Reshaping a nanobody against a four-helix bundle protein

The surface this nanobody covers is a stretch of neighboring helices on a four-helix bundle protein from Paracoccaceae, possibly one domain of a larger chain. It mixes nonpolar side chains with polar and charged ones. Every structure and binding outcome here comes from computation, not from experiment.

Target sequence: MLDLKSQLSQLKRPKLLVRAASLGQKDYRRKVHLNRVLGGNVPAKASAILIQLCDLENHQNSLRKTRDAAYSAARHVEILIALIAESQRFANHSG

Starting nanobody: EVQLVESGGGLVQAGGSLRLSCVASGIELSSYLMAWYRQPPGNERDWVATIVHDYALSADSVKGRFTVSRDNAKNTLYLQMNSLEPEDTATYYCWDLRNEIWGQGTLVTVSS

Backbone model:
């Protein structure tokens, strides 16, 4: 059944996206990647960056779940790469 | 009032397991990003794991050993910690992006 196979594919896709994002960490160039992902208006406040990344991730995730033609796995991975890197950076920038 | 309360910490032998809980009140966990951070004694706070929607992200140092998850019905964030090592000794903090609040922390001590 297409619905069952489709459901199984959806369950596996988040793990593949996360693995790709983890592997992409070595090549993360903060200014270049944030400008590309956020469209050039990168906020100064660390939490604001995380909020914008989270909103972008939520949008891509919705497109993925509804199988919208606008979904881009490459863009979704780039957002997750930034989320990992900025989460690590946030640990020590509140103080 | 929005609150995050961590629990489940304690003393455990190396190789052991613990499950940390972070109960949120005043917010719905179905919102944005939540994360676990930890502060080893005398050291800087480190990122442990983040959950964003359906995706769990974790630091390389805990990958394969720690799993973040959440139960929206119980308004609770979890951190399952397996194969614990002495370097995992730290106070573990739950953090919520949207409200920019931290919990009070729960101490995990891993003895050799």
């Amino acid at each position: 059944m297409l619905d069952l196979k489709s459901q199984l594919s959806q369950l596996k896709r988040p793990k593949l996206l996360v693995r790709a994002a983890s592997l992409g960490q070595k090549d993360y160039r903060r200014k270049v990647h944030l400008n590309r992902v956020l469209g050039g208006n990168v906020p100064a406040k660390a939490s604001a960056i995380l909020i914008q990344l989270c909103d972008l991730e939520n949008h891509q995730n919705s497109l993925r779940k509804t199988r919208d033609a606008a979904y881009s796995a490459a863009r979704h991975v780039e957002i997750l790469i930034a989320l990992i890197a900025e989460s690590q950076r946030f640990a020590n920038h509140s103080g | 009032e929005v609150q995050l309360v961590e629990s489940g910490g304690g003393l455990v032998q190396a190789g052991g397991s613990l499950r940390l809980s972070c109960v949120a009140s005043g917010i719905e966990l179905s919102s944005y990003l939540m994360a676990w951070y930890r502060q080893p004694p005398g050291n800087e706070r480190d990122w442990v794991a983040t959950i964003v929607h359906d995706y769990a992200l974790s630091a390389d140092s805990v990958k394969g050993r720690f799993t973040v998850s959440r139960d929206n019905a119980k308004n609770t964030l979890y951190l399952q910690m397996n194969s614990l090592e002495p370097e995992d000794t730290a106070t573990y903090y739950c953090w919520d992006l949207r409200n920019e609040i931290w919990g009070q922390g729960t101490l995990v001590t891993v003895s050799s």

Residues are numbered sequentially along each chain, without an antibody numbering scheme. The nanobody approaches the target with its three variable loops, CDR1, CDR2 and CDR3, and with part of its framework. All mutations are in the nanobody, and each variant is compared with its parent sequence, the best design up to that point.

1. The first variant has isoleucine in place of Leu33 in CDR1, with tyrosine in place of Thr50 and threonine in place of His53 in CDR2. Leu33 grazes target Cys54 and Leu83, Thr50 grazes target Ser87, and His53 hydrogen-bonds to target Asn58. Introduce all three and what you get is a steep decline in predicted binding. The variant cannot be placed reliably on the target, so no mutation can be singled out.

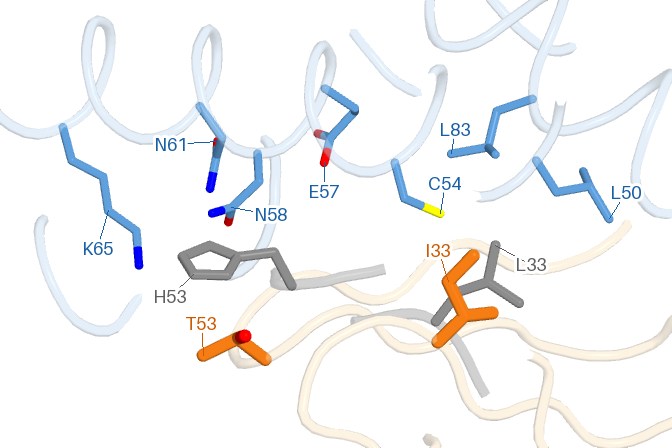
Threonine at 53 and isoleucine at 33 near target Cys54, Asn58 and Leu83, with old side chains gray, new ones orange and target residues blue. In every panel, a dashed line is a polar contact in that particular model; the description keeps to bonds found in a majority of the models.

2. Serine in place of Leu33 is tried alone, removing that light contact with target Cys54 and Leu83. The binder with serine is predicted to underperform the parent sequence badly, and its position on the target is uncertain. So faint a contact hardly explains this; perhaps leucine supports the nanobody's own binding surface in a way that a small polar residue cannot.

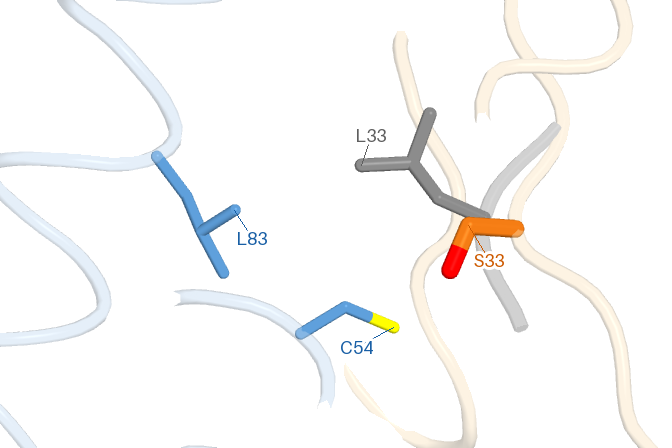
Serine at 33, overlaid on the parent complex beside target Cys54 and Leu83.

3. Next come glycine in place of Tyr32, tyrosine in place of Val52 and arginine in place of His53. Tyr32 rests on target Cys54 and hydrogen-bonds to Asp55, Val52 lies against target Glu57, and His53 bonds to target Asn58. The predicted outcome is a large loss of affinity. The nanobody shifts, Tyr52 meets target Cys54, and neither Gly32 nor Arg53 holds a contact. Binder Asp54 also loses its salt bridge to target Arg64. Two bulky neighbors may be more than CDR2 can accommodate.

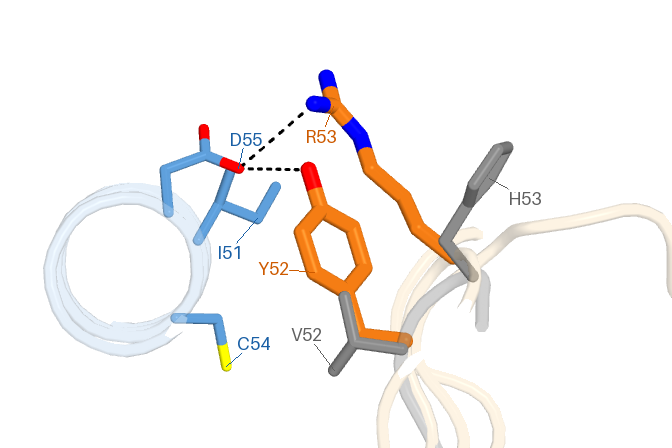
Tyrosine at 52 and arginine at 53, superimposed on the parent, near target Ile51, Cys54 and Asp55.

4. This variant carries methionine in place of Leu57 in CDR2, plus methionine in place of Leu97 and histidine in place of Glu100 in CDR3. On the target, Leu57 covers Val18 and Ile84, Leu97 covers Ser47, Leu50 and Ile51, and Glu100 forms a salt bridge with Lys45 and a hydrogen bond with Ser47. When these are introduced, the modelled complex is weaker. Met57 keeps its partners, Met97 loses target Ser47, and His100 only leans on target Ile51. Binder Asp54 also gives up both its salt bridges, so lost charge pairing is a plausible cause.

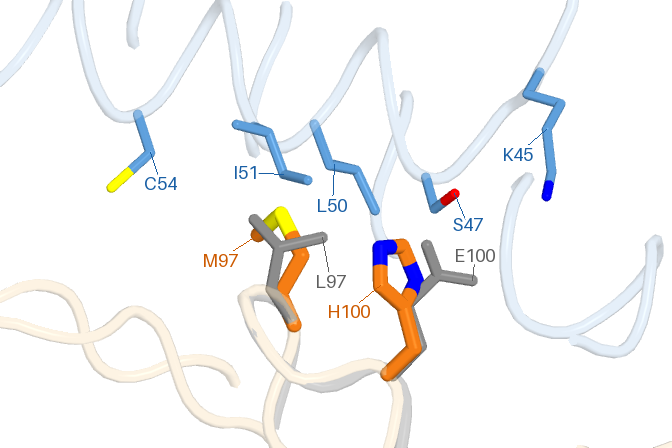
Methionine at 97 and histidine at 100 near target Lys45, Ser47, Leu50 and Ile51.

5. Phenylalanine in place of Leu57 changes only the residue covering target Val18 and Ile84. Introduce it and you get an improvement in predicted binding. The ring keeps both partners and also reaches target Leu80. Fuller coverage of this nonpolar patch seems to outweigh two losses, binder Asp54's salt bridge to target Lys65 and binder Lys63's hydrogen bond to target Ser22. Phe57 joins the parent sequence.

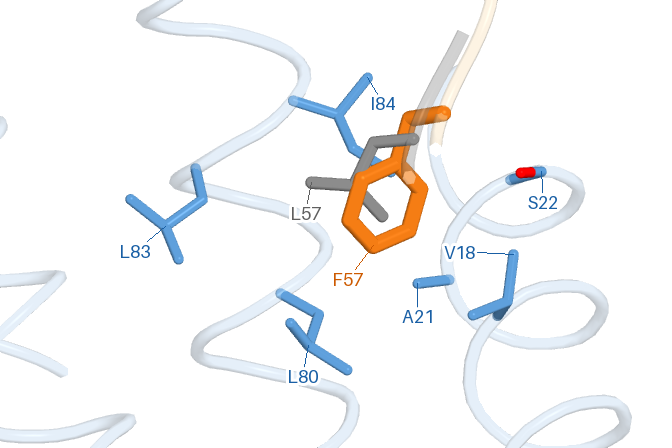
Phenylalanine at 57 among target Val18, Leu80 and Ile84.

6. Threonine in place of Ser31 in CDR1 is paired with proline in place of His53. Ser31 has no lasting contact, while His53 now hydrogen-bonds to target Glu57 and Asn58 and lies against Asn61. The binder with this pair roughly matches the parent sequence in predicted affinity. Thr31 stays free and Pro53 merely brushes target Asn58, but binder Asp54 gains bonds to target Asn61 and Lys65, which may compensate. The parent is kept.

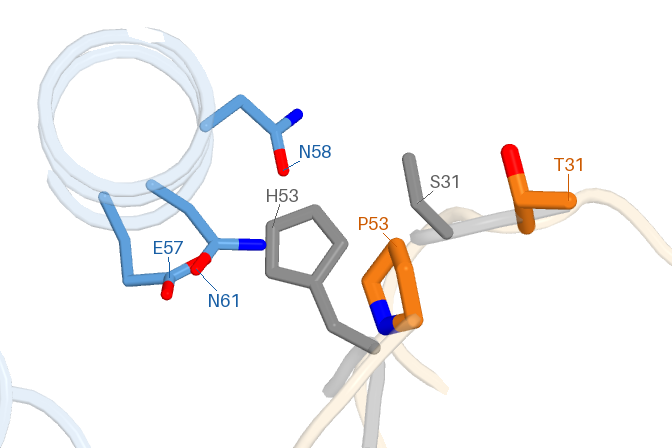
Proline at 53 and threonine at 31, with target Glu57, Asn58 and Asn61.

7. Here proline is in place of Phe57, which spans target Val18, Leu80 and Ile84, and glutamine is in place of Glu100, the partner of target Lys45 and Ser47. The predicted result is a loss of affinity. Pro57 falls short of target Leu80, and uncharged Gln100 forms no salt bridge and scarcely meets target Ser47. Either change could account for the drop.

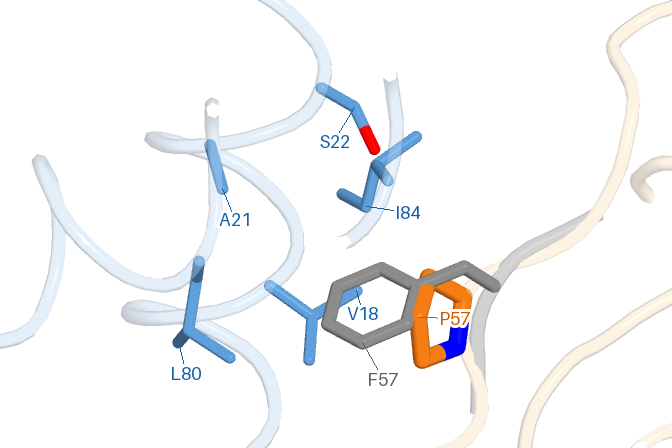
Proline at 57 facing target Val18, Leu80 and Ile84.

8. Tryptophan goes in place of Ser31, and isoleucine in place of both Leu97 and Glu100. Ser31 is free, Leu97 sits on target Ser47, Leu50 and Ile51, and Glu100 pairs with target Lys45. With these introduced, the computed complex is weaker. Ile97 trades target Ser47 for Cys54, and neither Trp31 nor Ile100 finds a steady partner. Again the loss coincides with removal of the acid beside target Lys45, suggesting that its charge matters.

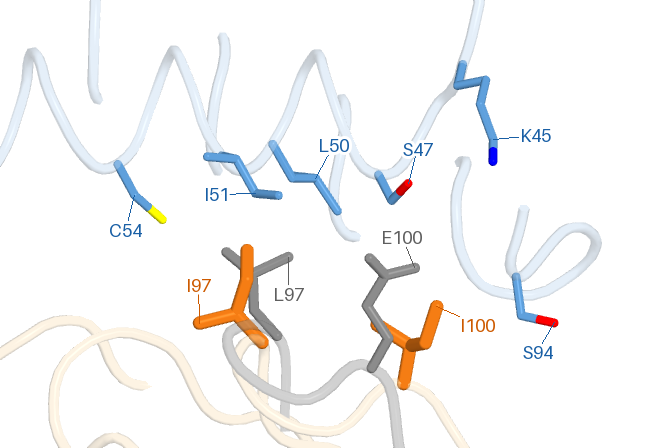
Isoleucines at 97 and 100 near target Lys45, Ser47, Ile51 and Cys54.

9. The mutations are aspartate in place of Ser31, glycine in place of Tyr55 and proline in place of Phe57. Ser31 is free and Phe57 covers its nonpolar patch. Tyr55, in CDR2, nestles among target Pro14, Val18, Glu57 and His76 and hydrogen-bonds to Asn61 and Arg64. Introduce the three and predicted binding falls sharply, with no dependable docking position. Stripping both aromatic rings probably leaves CDR2 little to grip with.

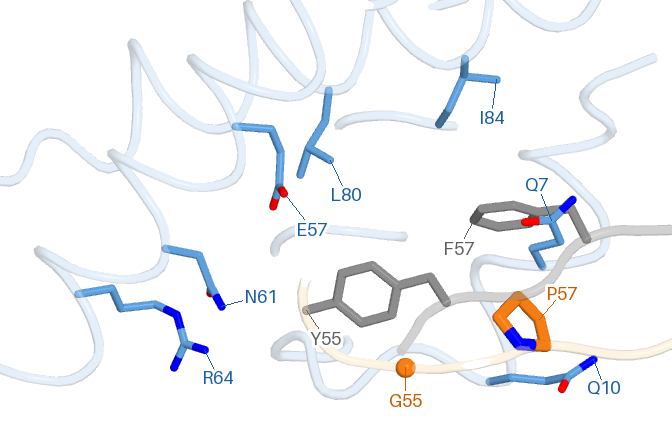
Glycine at 55 and proline at 57, with target Glu57, Asn61, Arg64 and Ile84.

10. This variant has leucine in place of Val52, glutamate in place of Tyr55 and leucine in place of Phe57. Val52 only skims target Cys54, Glu57 and Leu83, whereas the two rings are broadly engaged around target Val18. The resulting binder is expected to underperform the parent sequence. It docks differently, with all three new residues against target Leu11 and Glu55 forming a salt bridge to target Arg13. The rings apparently help fix where the nanobody sits.

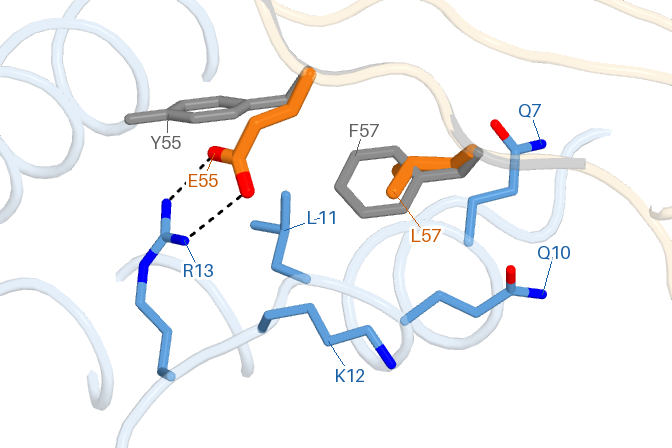
Glutamate at 55 and leucine at 57, superimposed on the parent, near target Gln10, Leu11 and Arg13.

11. Leucine in place of His53 removes a hydrogen-bond partner of target Glu57 and Asn58, and asparagine in place of Leu97 alters the residue on target Ser47, Leu50 and Ile51. The prediction is a large loss of affinity. Leu53 lies against target Glu57, and Asn97 bonds to the backbone of target Ser47 but leaves Ile51. The nanobody slides, loosening framework Tyr37 and Trp47 around target Ser87. Since the proline variant managed without His53's bonds, a polar residue on nonpolar Leu50 and Ile51 is the likelier problem.

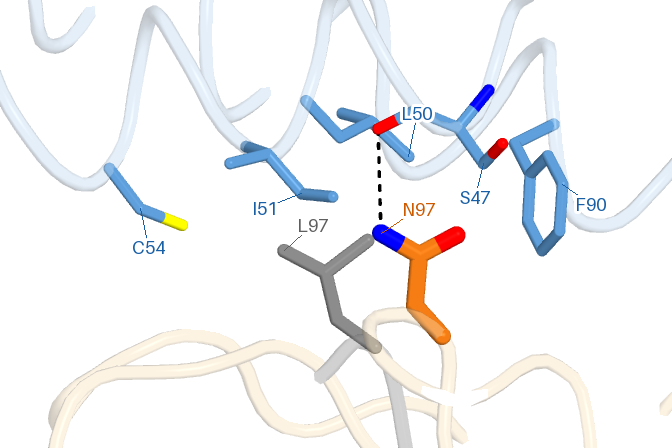
Asparagine at 97 beside target Ser47, Leu50 and Ile51.

12. Isoleucine in place of Thr50, asparagine in place of Tyr55 and isoleucine in place of Leu97 come together. Thr50 now hydrogen-bonds to target Ser87, Tyr55 fills the site between target Pro14 and Asn61, and Leu97 covers target Leu50 and Ile51. When they are introduced, the modelled complex is far weaker and no trustworthy arrangement emerges. Isoleucine lacks threonine's hydroxyl and asparagine lacks tyrosine's reach, and either could be responsible.

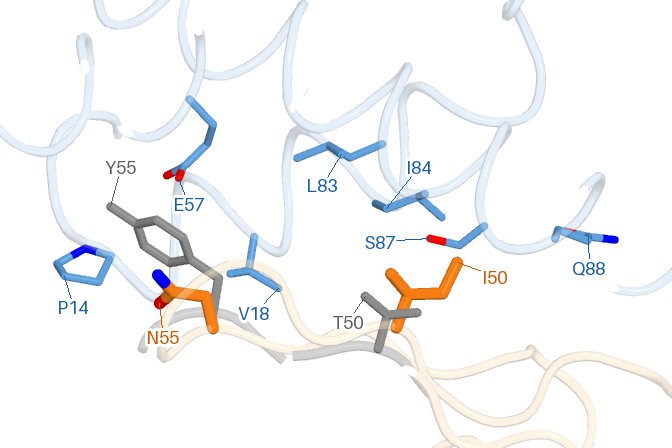
Asparagine at 55 and isoleucine at 50, overlaid on the parent complex near target Pro14, Glu57 and Ser87.

13. Asparagine in place of His53 accompanies glutamate in place of Asp54. His53 bonds to target Glu57 and Asn58, while Asp54 at this stage only just reaches target Lys65. Introduce the pair and predicted binding improves. Asn53 preserves both hydrogen bonds. Glu54 forms salt bridges with target Arg64 and Lys65, hydrogen-bonds to Asn61 and rests on Pro14. Its extra methylene plausibly brings the charge within reach, though it is not tested alone. Both mutations pass into the parent sequence.

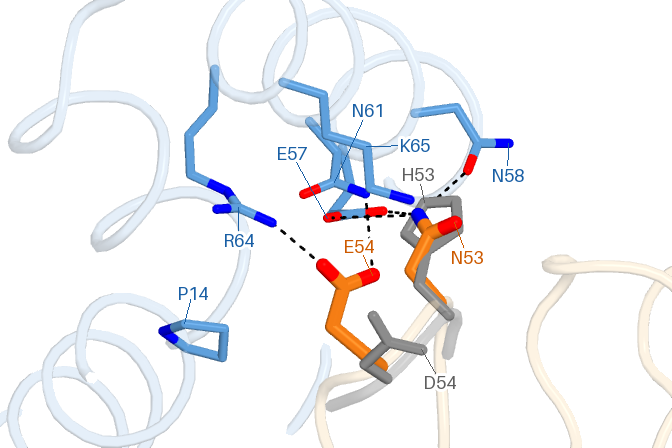
Asparagine at 53 and glutamate at 54 near target Glu57, Asn58, Arg64 and Lys65.

14. Now glycine is in place of Ser31, methionine in place of Phe57 and asparagine in place of Leu97. On the target, Ser31 brushes Asn58, Phe57 covers Val18, Leu80 and Ile84, and Leu97 covers Leu50 and Ile51. This binder is predicted to fall far behind the parent sequence, and it settles into no convincing position. Disturbing both nonpolar patches at once is a reasonable explanation.

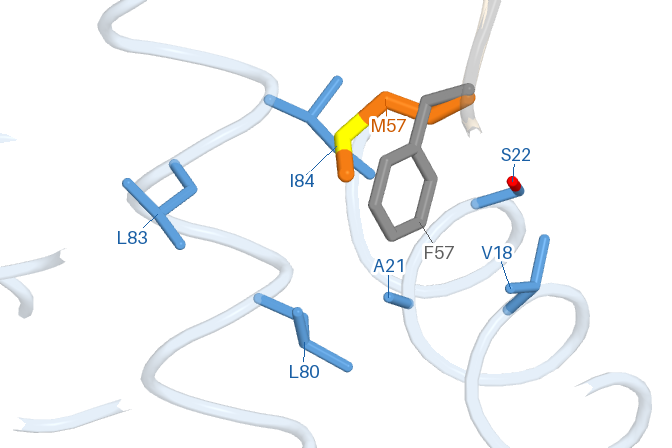
Methionine at 57, overlaid on the parent complex beside target Val18, Leu80 and Ile84.

15. Glycine in place of Tyr32, alone this time, removes a ring that rests on target Cys54 and hydrogen-bonds to Asp55. The predicted outcome is essentially no change in affinity. Gly32 makes no stable contact, and binder Val52 leaves target Glu57. Tyrosine's contacts thus seem dispensable in this parent, hinting that the CDR2 mutations drove the loss in variant 3. The parent keeps Tyr32.

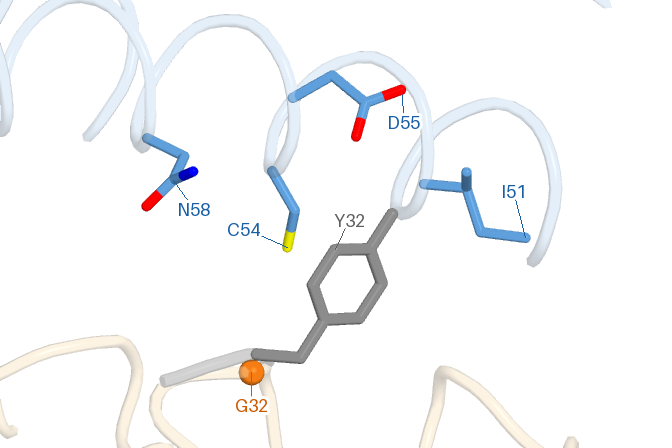
Glycine at 32 near target Ile51, Cys54 and Asp55.

16. Three CDR2 mutations put histidine in place of Val52, leucine in place of Ala56 and tyrosine in place of Ser58. Val52 lies against target Glu57, Ala56 skims target Val18, and Ser58 is free. When they are introduced, the computed complex is tighter. His52 sits against target Cys54 and Glu57 and hydrogen-bonds to Glu57 and Asn58, while Leu56 still only skims and Tyr58 stays free. A polar ring beside polar partners is the likeliest source of the gain, although it is not isolated. All three are kept.

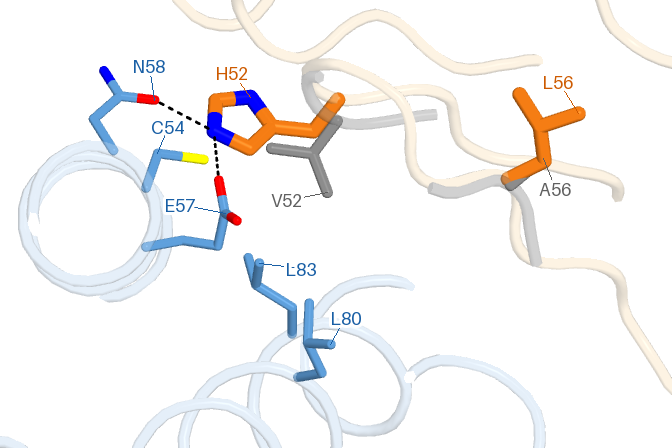
Histidine at 52 and leucine at 56, with target Cys54, Glu57 and Asn58.

Variant 16 is the best design overall, with a confidently modelled interface and far better predicted binding than the start. It carries His52, Asn53, Glu54, Leu56, Phe57 and Tyr58, all in CDR2.

Final nanobody: EVQLVESGGGLVQAGGSLRLSCVASGIELSSYLMAWYRQPPGNERDWVATIHNEYLFYADSVKGRFTVSRDNAKNTLYLQMNSLEPEDTATYYCWDLRNEIWGQGTLVTVSS

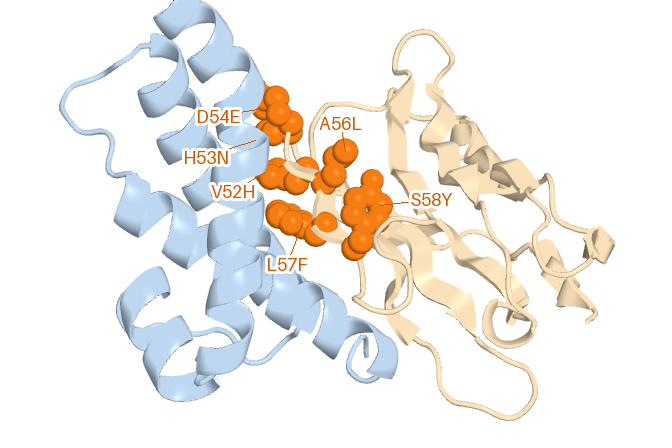
The whole final complex, with the target pale blue, the nanobody pale orange and side chains that differ from the start as orange spheres.

Against this target, the predictions favor a CDR2 with two aromatic anchors: Tyr55, which combines packing with hydrogen bonds to target Asn61 and Arg64, and Phe57, over target Val18, Leu80 and Ile84. Beside them, they favor hydrogen-bonding side chains at 52 and 53 for target Glu57 and Asn58, and a long acidic one at 54 for target Arg64 and Lys65. In CDR3, the preference appears to be leucine at 97 for target Leu50 and Ile51, and glutamate at 100 for target Lys45. Binder Tyr37, Trp47, Trp95 and Trp102 cover the target helix from Ile84 to Ala91, but are never varied.

The modelled losses argue against serine at 33 and, less directly because other mutations came along, against replacing either aromatic anchor, placing a polar residue at 97 or removing the charge at 100. Tyr32 looks optional, and positions 56 and 58 show little direct role.